# Fitting an antibody Fv to a putative beta-galactosidase from Helicobacter

This site on a putative beta-galactosidase from Helicobacter poses a problem of mixed chemistry. Its helices and loops place hydrophobic side chains beside charged groups and exposed backbone, so a binder has to cover greasy surface without stranding polar atoms away from water.

Target sequence: MSILRRACQILAQVFPDAHFILDSNTIQNPGLFVIIEGVERLDIQSVRLPCSLYCAFLGVGNQLWENLDPILDFFHSNPSFLEGRFDFYKMSLQEVKEHLSLAHVQFSLRLFKE

Starting antibody Fv: VH: QVQLVQSGGEVKKPGASVKVSCKASGYDISKYPMSWVRQAPGQGLEWMGWIYPILRRTKYAQKVQGRVSMTIDTHTSTANMELRSLRSDDTAVYYCAKDAVADPNGELDRGLDVWGQGTTVTVSS VL: DVVMTQSPLSLPVTLGQPASISCRSSQSLVDLLIGNLLSWFQQRPGQSPRRLIYKASNRASGVPDRFSGSGSGTDFTLKISRVEAEDVGVYYCMQSYNTPYTFGGGTKVEIK

Predicted starting complex, target first:
């Protein structure tokens, strides 16, 4: 299985309700969205895939934290899953349009070549 | 040889609670979402929600929001669904169903690929 | 929520003849990397559902080749090339593009 296919399988399994997209500007509705931003060689045996997770949601207050807390808890442990390592960089929040909020989680997925 | 085996049928009175268990074998229950689907007598299939063990998230259908709890016990490889404040229109067969991640060729997939045998819950006075 | 519309609701067929079932979704079911997130299920009398077709056109393991799926986007079809007695039951389409997962209303296949 190729590195990109392994990465997609890991991301699809960790975020099973996410949509894979190429450009965050296409986000118009609530949902979970994943972008694989690229592939970078770390050394002869490993690569890093910079990724973005977008959580778009309606509402305010407790609805925000109910959606985001499990995601942040996952990344705070710096987990490995299916031999992929998740490295959290940051989360930022913004309003895309009236009543639609967007959380952007920047992370990388590190994989060893086989 | 993925298999889901559910607990036996139950008869309950309105206002009671029911807990349906689903024991998984042949795969790691902690790595896949588990959905619950119900079917009232003579009716179609209705998705009730799922539990996603990796992120420890649950999502529930609006009709049952506030009355349902879904959990997974990874030690016993068992999923549980509890439905509270039962009403007569909760009479149904309740199924657990595993979500897919990959097809037999290793390509991505998503959907309910393995189902339990069903558990009949009857709510009557 | 994605609305799944299935037709016909009842499908009496002559043994050995073809059958065709239609399913339409209220929005596209295409994911960039996975493809069409549409499944077909068979529920024989007294049994749990069984997945026949995944990703619109792929037969699940152990499903006879008389079953085929086609379509893309919003319009999907399940075909049985030669109906056998064991094919009696209710057939459902389901989308897994968005939660909640939603099913069509079902098509009851009977031998006439």
């Amino acid at each position: 299985m190729s590195i990109l296919r392994r990465a997609c399988q890991i991301l699809a399994q960790v975020f099973p309700d996410a949509h894979f997209i190429l450009d965050s500007n296409t986000i118009q509705n609530p949902g979970l969205f994943v972008i694989i931003e690229g592939v970078e060689r770390l050394d002869i045996q490993s690569v890093r895939l910079p990724c973005s997770l977008y959580c778009a949601f309606l509402g305010v207050g407790n609805q925000l934290w109910e959606n985001l807390d499990p995601i942040l808890d996952f990344f705070h442990s710096n987990p490995s899953f299916l031999e992929g390592r998740f490295d959290f960089y940051k989360m930022s929040l913004q309003e895309v349009k009236e009543h639609l909020s967007l959380a952007h989680v920047q992370f990388s997925l590190r994989l060893f070549k086989e | 040889q993925v298999q889901l085996v559910q607990s036996g049928g139950e008869v309950k009175k309105p206002g009671a609670s029911v807990k349906v268990s689903c024991k998984a074998s042949g795969y790691d229950i902690s790595k896949y979402p588990m959905s619950w689907v119900r079917q009232a007598p003579g009716q179609g299939l209705e998705w009730m929600g799922w539990i996603y063990p990796i992120l420890r998230r649950t999502k529930y259908a609006q009709k049952v929001q506030g009355r349902v709890s879904m959990t997974i016990d990874t030690h016993t490889s068992t999923a549980n669904m509890e439905l509270r404040s039962l009403r007569s229109d909760d009479t149904a067969v309740y199924y657990c169903a595993k979500d897919a991640v990959a097809d037999p060729n290793g390509e991505l997939d998503r959907g309910l690929d393995v189902w339990g045998q069903g558990t009949t819950v009857t709510v009557s006075s | 929520d994605v609305v799944m519309t299935q037709s016909p609701l009842s499908l009496p067929v002559t043994l050995g003849q073809p059958a065709s079932i239609s399913c339409r979704s209220s929005q596209s079911l295409v994911d960039l990397l996975i493809g069409n997130l549409l499944s077909w299920f068979q529920q024989r009398p007294g049994q749990s559902p069984r997945r026949l077709i995944y990703k619109a056109s792929n037969r699940a393991s152990g499903v006879p080749d008389r079953f085929s799926g086609s379509g893309s986007g919003t319009d999907f079809t399940l075909k049985i090339s030669r109906v056998e007695a064991e094919d009696v039951g209710v057939y459902y389409c389901m989308q897994s593009y968005n939660t909640p997962y939603t099913f069509g209303g079902g098509t009851k296949v009977e031998i006439k």

Residues are numbered sequentially along each chain, not by an antibody numbering scheme. All structures and binding effects here come from computation rather than measurement. The starting Fv serves as the first lead.

## 1. Heavy-chain K to R at position 59

Scoring this mutation suggests essentially unchanged binding to the target. Heavy-chain K59, in CDR-H2, forms a salt bridge with target D17, whereas arginine keeps the charge but finds no steady partner. That bridge therefore seems to contribute little. The current lead keeps lysine.

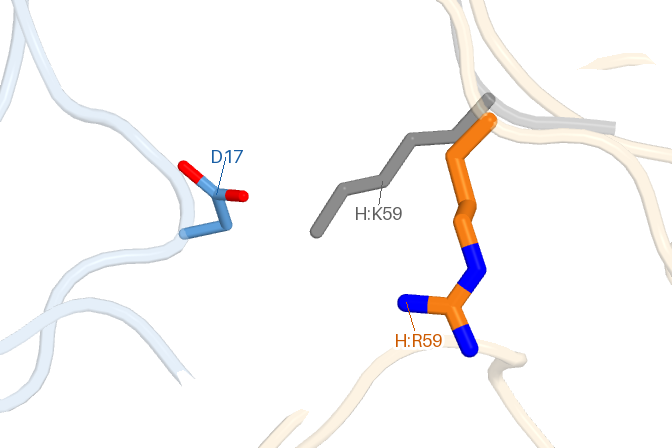
Heavy-chain K to R at position 59 beside target D17, with the old side chain gray, the new one orange and the target blue. Each close-up shows one of several predicted models, with close polar atoms joined by dashes; only those that persist from model to model count as bonds in the text.

## 2. Light-chain D to N at position 31

This variant's predicted affinity is far lower than that of the current lead. Light-chain D31, in CDR-L1, hydrogen-bonds to the backbone of target F20. With asparagine, the complex cannot be modelled reliably, so the new contacts are unknown. The two side chains are similar in size, which suggests that the carboxylate matters, perhaps as the stronger hydrogen-bond acceptor. Aspartate stays.

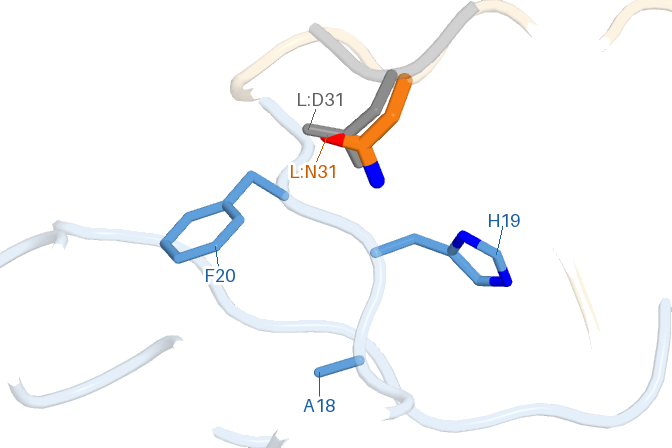
Light-chain D to N at position 31, laid onto the earlier design's pose, with target A18, H19 and F20.

## 3. Heavy-chain R to Y at position 110

Versus the current lead, this variant is predicted to bind far worse. Heavy-chain R110, in CDR-H3, hydrogen-bonds to the backbone of target P16 and A18, while the tyrosine variant has no trustworthy placement. A rigid phenol probably cannot replace a flexible, guanidinium-tipped side chain as a donor to backbone carbonyls. Arginine is retained.

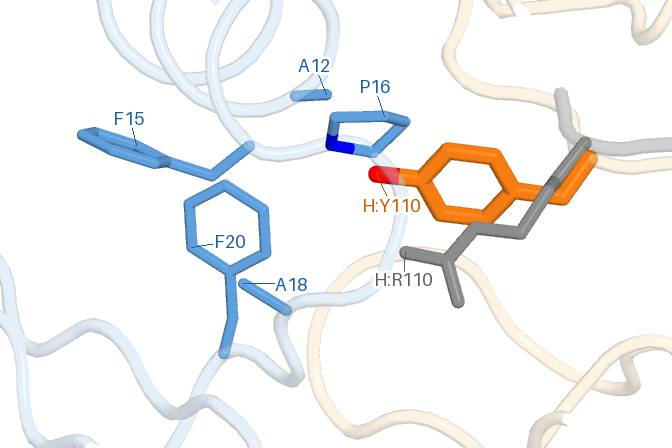
Heavy-chain R to Y at position 110, with target A12, F15, P16, A18 and F20.

## 4. Heavy-chain Y to K at position 52

The computed result suggests poorer binding to the target. Heavy-chain Y52, in CDR-H2, lies against target Q13, V14 and P16 and hydrogen-bonds to the Q13 backbone. Lysine keeps the P16 contact and forms a salt bridge with target D17, while heavy-chain V101 gains contact with target A12. These gains may not repay the cost of putting a charge against nonpolar surface. The mutation is dropped.

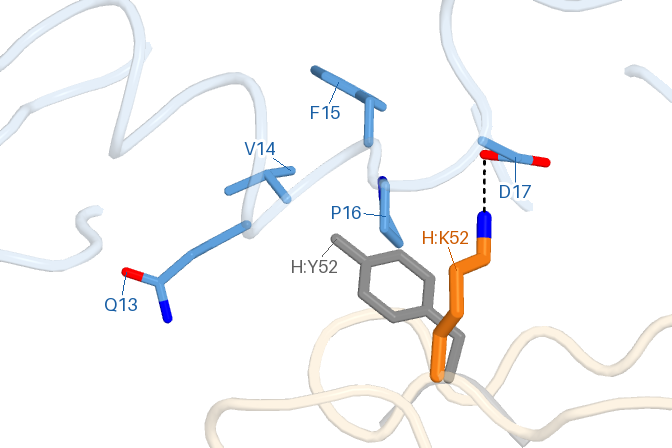
Heavy-chain Y to K at position 52, with target Q13 through D17.

## 5. Mutations in CDR-H3 and CDR-L1

This variant combines heavy-chain V to L at position 101 and L to F at position 108 with light-chain L to A at position 32 and L to T at position 33. Its modelled affinity is far lower than the current lead's.

In the lead, heavy-chain V101 touches target Q13, and heavy-chain L108 rests on target C8 and Q9. Light-chain L32 covers target F20, I21 and L22, and light-chain L33 meets target C8 and F20. The variant gives no dependable binding geometry. Larger heavy-chain residues may crowd the helix, and smaller light-chain residues may give up hydrophobic packing, but no single mutation can be blamed. None is kept.

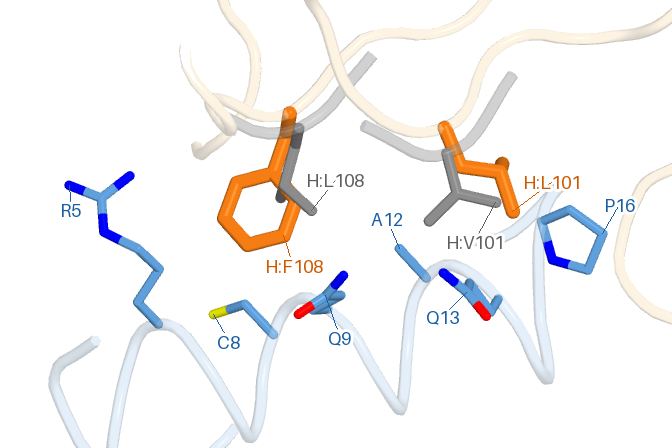
Heavy-chain L to F at position 108 and V to L at position 101, with target R5, C8, Q9, A12, Q13 and P16.

## 6. Heavy-chain I to V at position 54

Against the current lead, this variant is expected to bind about equally well. Heavy-chain I54 sits among target V14, F74 and F81. Valine, one carbon smaller, keeps V14 and F81 but loses F74, a contact that appears dispensable from this position. Isoleucine remains.

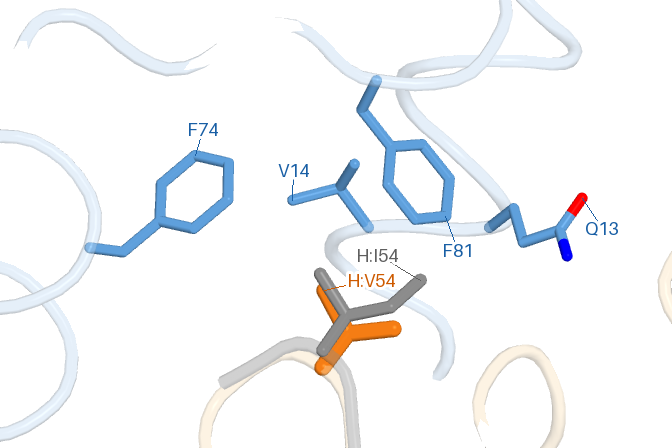
Heavy-chain I to V at position 54, with target Q13, V14, F74 and F81.

## 7. Heavy-chain K to Q at position 31

Scoring predicts about the same binding. Heavy-chain K31, in CDR-H1, makes a backbone hydrogen bond to target Q13 and leans on target F81. Glutamine keeps both and adds a side-chain hydrogen bond to Q13, while heavy-chain I54 loses touch with target F74. The changes may offset each other, or both may be minor. The lead is unchanged.

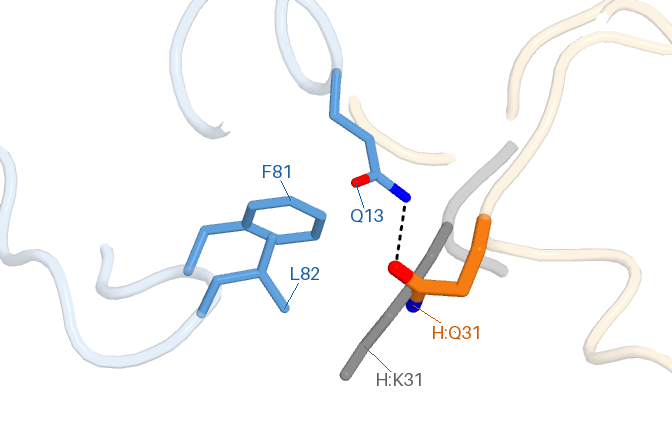
Heavy-chain K to Q at position 31, with target Q13, F81 and L82.

## 8. Heavy-chain K to Y at position 31

The tyrosine variant's computed affinity is about the same as the current lead's. Like lysine, tyrosine makes the backbone hydrogen bond to target Q13 and contacts target F81. An aromatic ring seems to offer no advantage here, and it is not adopted.

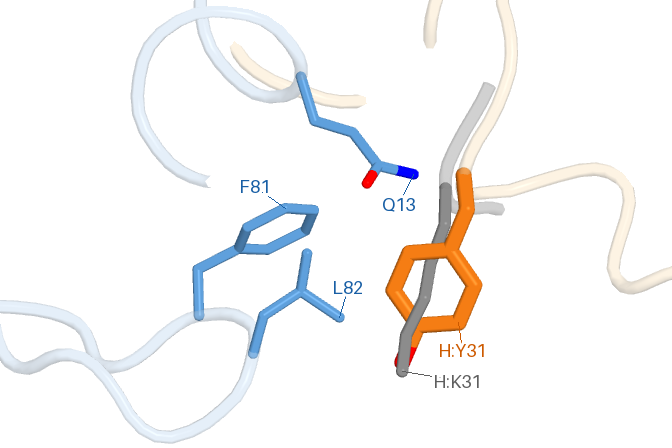
Heavy-chain K to Y at position 31, with target Q13, F81 and L82.

## 9. Heavy-chain K to S at position 31

Versus the current lead, the serine variant is predicted to bind about as well. The backbone hydrogen bond to target Q13 survives, but the short side chain no longer reaches target F81. This position is probably tolerant because its persistent interaction needs no particular side chain. Serine is not carried forward.

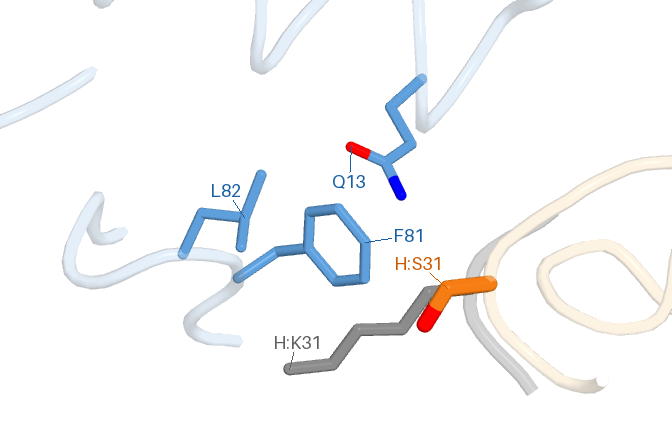
Heavy-chain K to S at position 31, with target Q13, F81 and L82.

## 10. Heavy-chain Y to I at position 52

Modelling this mutation suggests better binding to the target. Isoleucine gives up tyrosine's hydrogen bond and its packing against target Q13 and V14, keeping only target P16. The contacts alone do not explain the gain. Since lysine fares worse here, a compact, uncharged hydrophobe may suit the surroundings of the proline ring. This variant becomes the current lead.

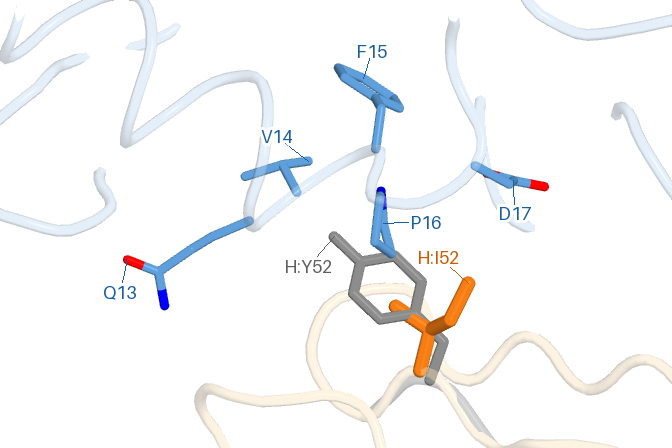
Heavy-chain Y to I at position 52, with target Q13 through D17.

## 11. Mutations in CDR-H1, CDR-L1 and CDR-L3

Heavy-chain K to L at position 31 comes with light-chain L to V at position 29, D to E at position 31 and N to D at position 98. The variant's predicted affinity is higher than the current lead's.

In the lead, light-chain D31 now only grazes target H19 and F20. The longer glutamate rests against H19 and hydrogen-bonds to both H19 and the F20 backbone. Light-chain position 98 goes from a hydrogen bond with target H19 to a marginal contact, and light-chain position 29 has no stable contact before or after. Heavy-chain L31 preserves lysine's interactions with target Q13 and F81. Glutamate's reach is a plausible contributor, but its effect is not isolated. All four mutations enter the lead.

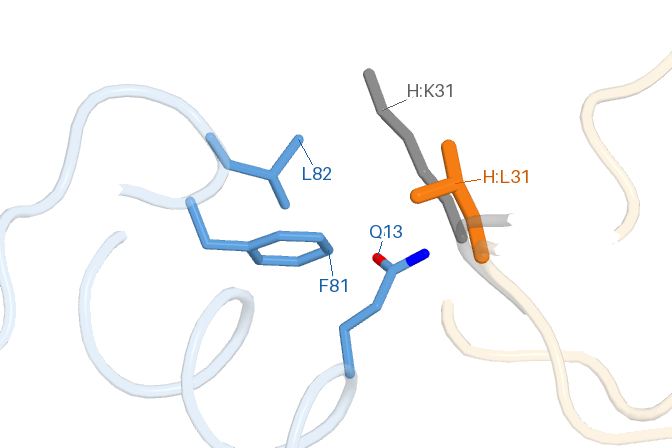
Heavy-chain K to L at position 31, with target Q13, F81 and L82.

## 12. Light-chain L to F at position 33

Compared with the current lead, this variant is expected to bind better. Light-chain L33 touches only target F20 at this stage, whereas phenylalanine spans target C8 and F20. The larger ring probably fills the nonpolar space between helix and loop more completely. The mutation is carried forward.

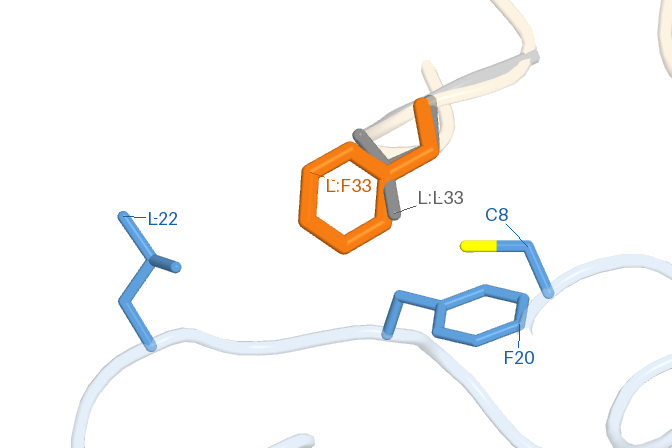
Light-chain L to F at position 33, with target C8, F20 and L22.

## 13. Light-chain E to S at position 31

The calculation points to poorer binding. Light-chain E31 engages target H19 and the F20 backbone, but serine holds no lasting contact. Together with the asparagine result, this suggests a need for a carboxylate that can reach the loop. Glutamate stays.

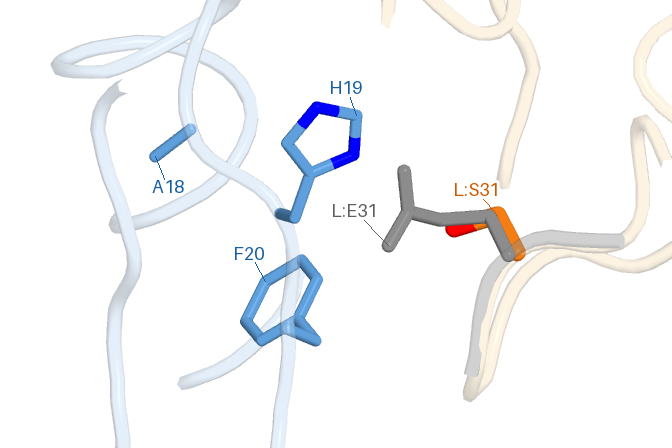
Light-chain E to S at position 31, with target A18, H19 and F20.

## 14. Heavy-chain L to I at position 55

This variant's modelled affinity roughly matches the current lead's. Heavy-chain L55 nestles against target V14, F15, I71 and F74, and isoleucine retains all but V14. The hydrophobic patch seems to accept either branching pattern. Leucine is kept.

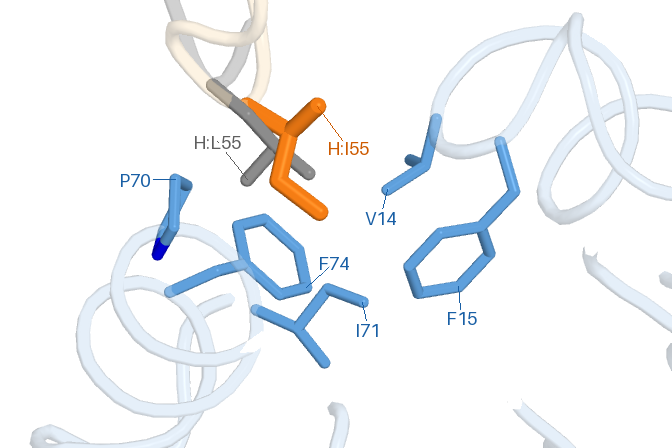
Heavy-chain L to I at position 55, with target V14, F15, P70, I71 and F74.

## The final design and what the target favors

The best design is variant 12, which has a confidently modelled interface and is predicted to bind far better than the start. It carries heavy-chain L31 and I52 with light-chain V29, E31, F33 and D98.

Final sequence: VH: QVQLVQSGGEVKKPGASVKVSCKASGYDISLYPMSWVRQAPGQGLEWMGWIIPILRRTKYAQKVQGRVSMTIDTHTSTANMELRSLRSDDTAVYYCAKDAVADPNGELDRGLDVWGQGTTVTVSS VL: DVVMTQSPLSLPVTLGQPASISCRSSQSVVELFIGNLLSWFQQRPGQSPRRLIYKASNRASGVPDRFSGSGSGTDFTLKISRVEAEDVGVYYCMQSYDTPYTFGGGTKVEIK

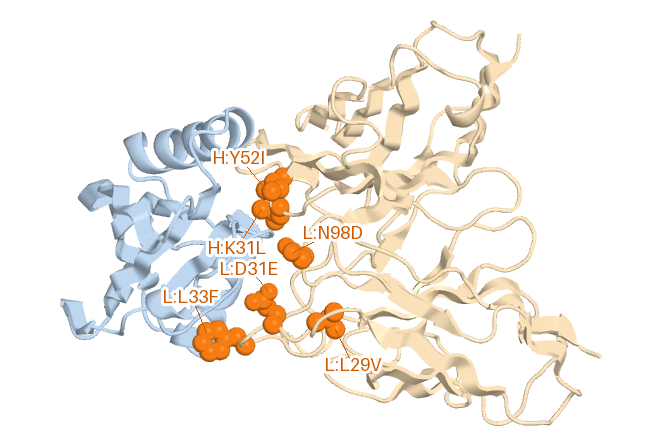
The whole final complex, with the target pale blue, the binder pale orange and side chains that differ from the start as orange spheres.

The predictions favor hydrophobic cover on and around the target loop from F15 to L22. Heavy-chain P33, W50 and I52 gather at target P16, with isoleucine preferred to tyrosine at position 52. Aliphatic residues at heavy-chain positions 54 and 55 cover the patch formed by target V14, F15, I71, F74 and F81. Light-chain L32 and F33 meet target F20, with phenylalanine preferred to leucine at position 33.

They also favor polar anchors on that loop's backbone: arginine at heavy-chain position 110 for target P16, and an acidic residue at light-chain position 31 for target F20. In the final model, light-chain E31 and D98 both hydrogen-bond to target H19, and heavy-chain R57 pairs with target D17. Heavy-chain position 31 accepts varied side chains.

The changes to avoid, on these predictions, are lysine at heavy-chain position 52, tyrosine at heavy-chain position 110, and asparagine or serine at light-chain position 31. So is enlarging heavy-chain residues 101 and 108 while shrinking light-chain residues 32 and 33.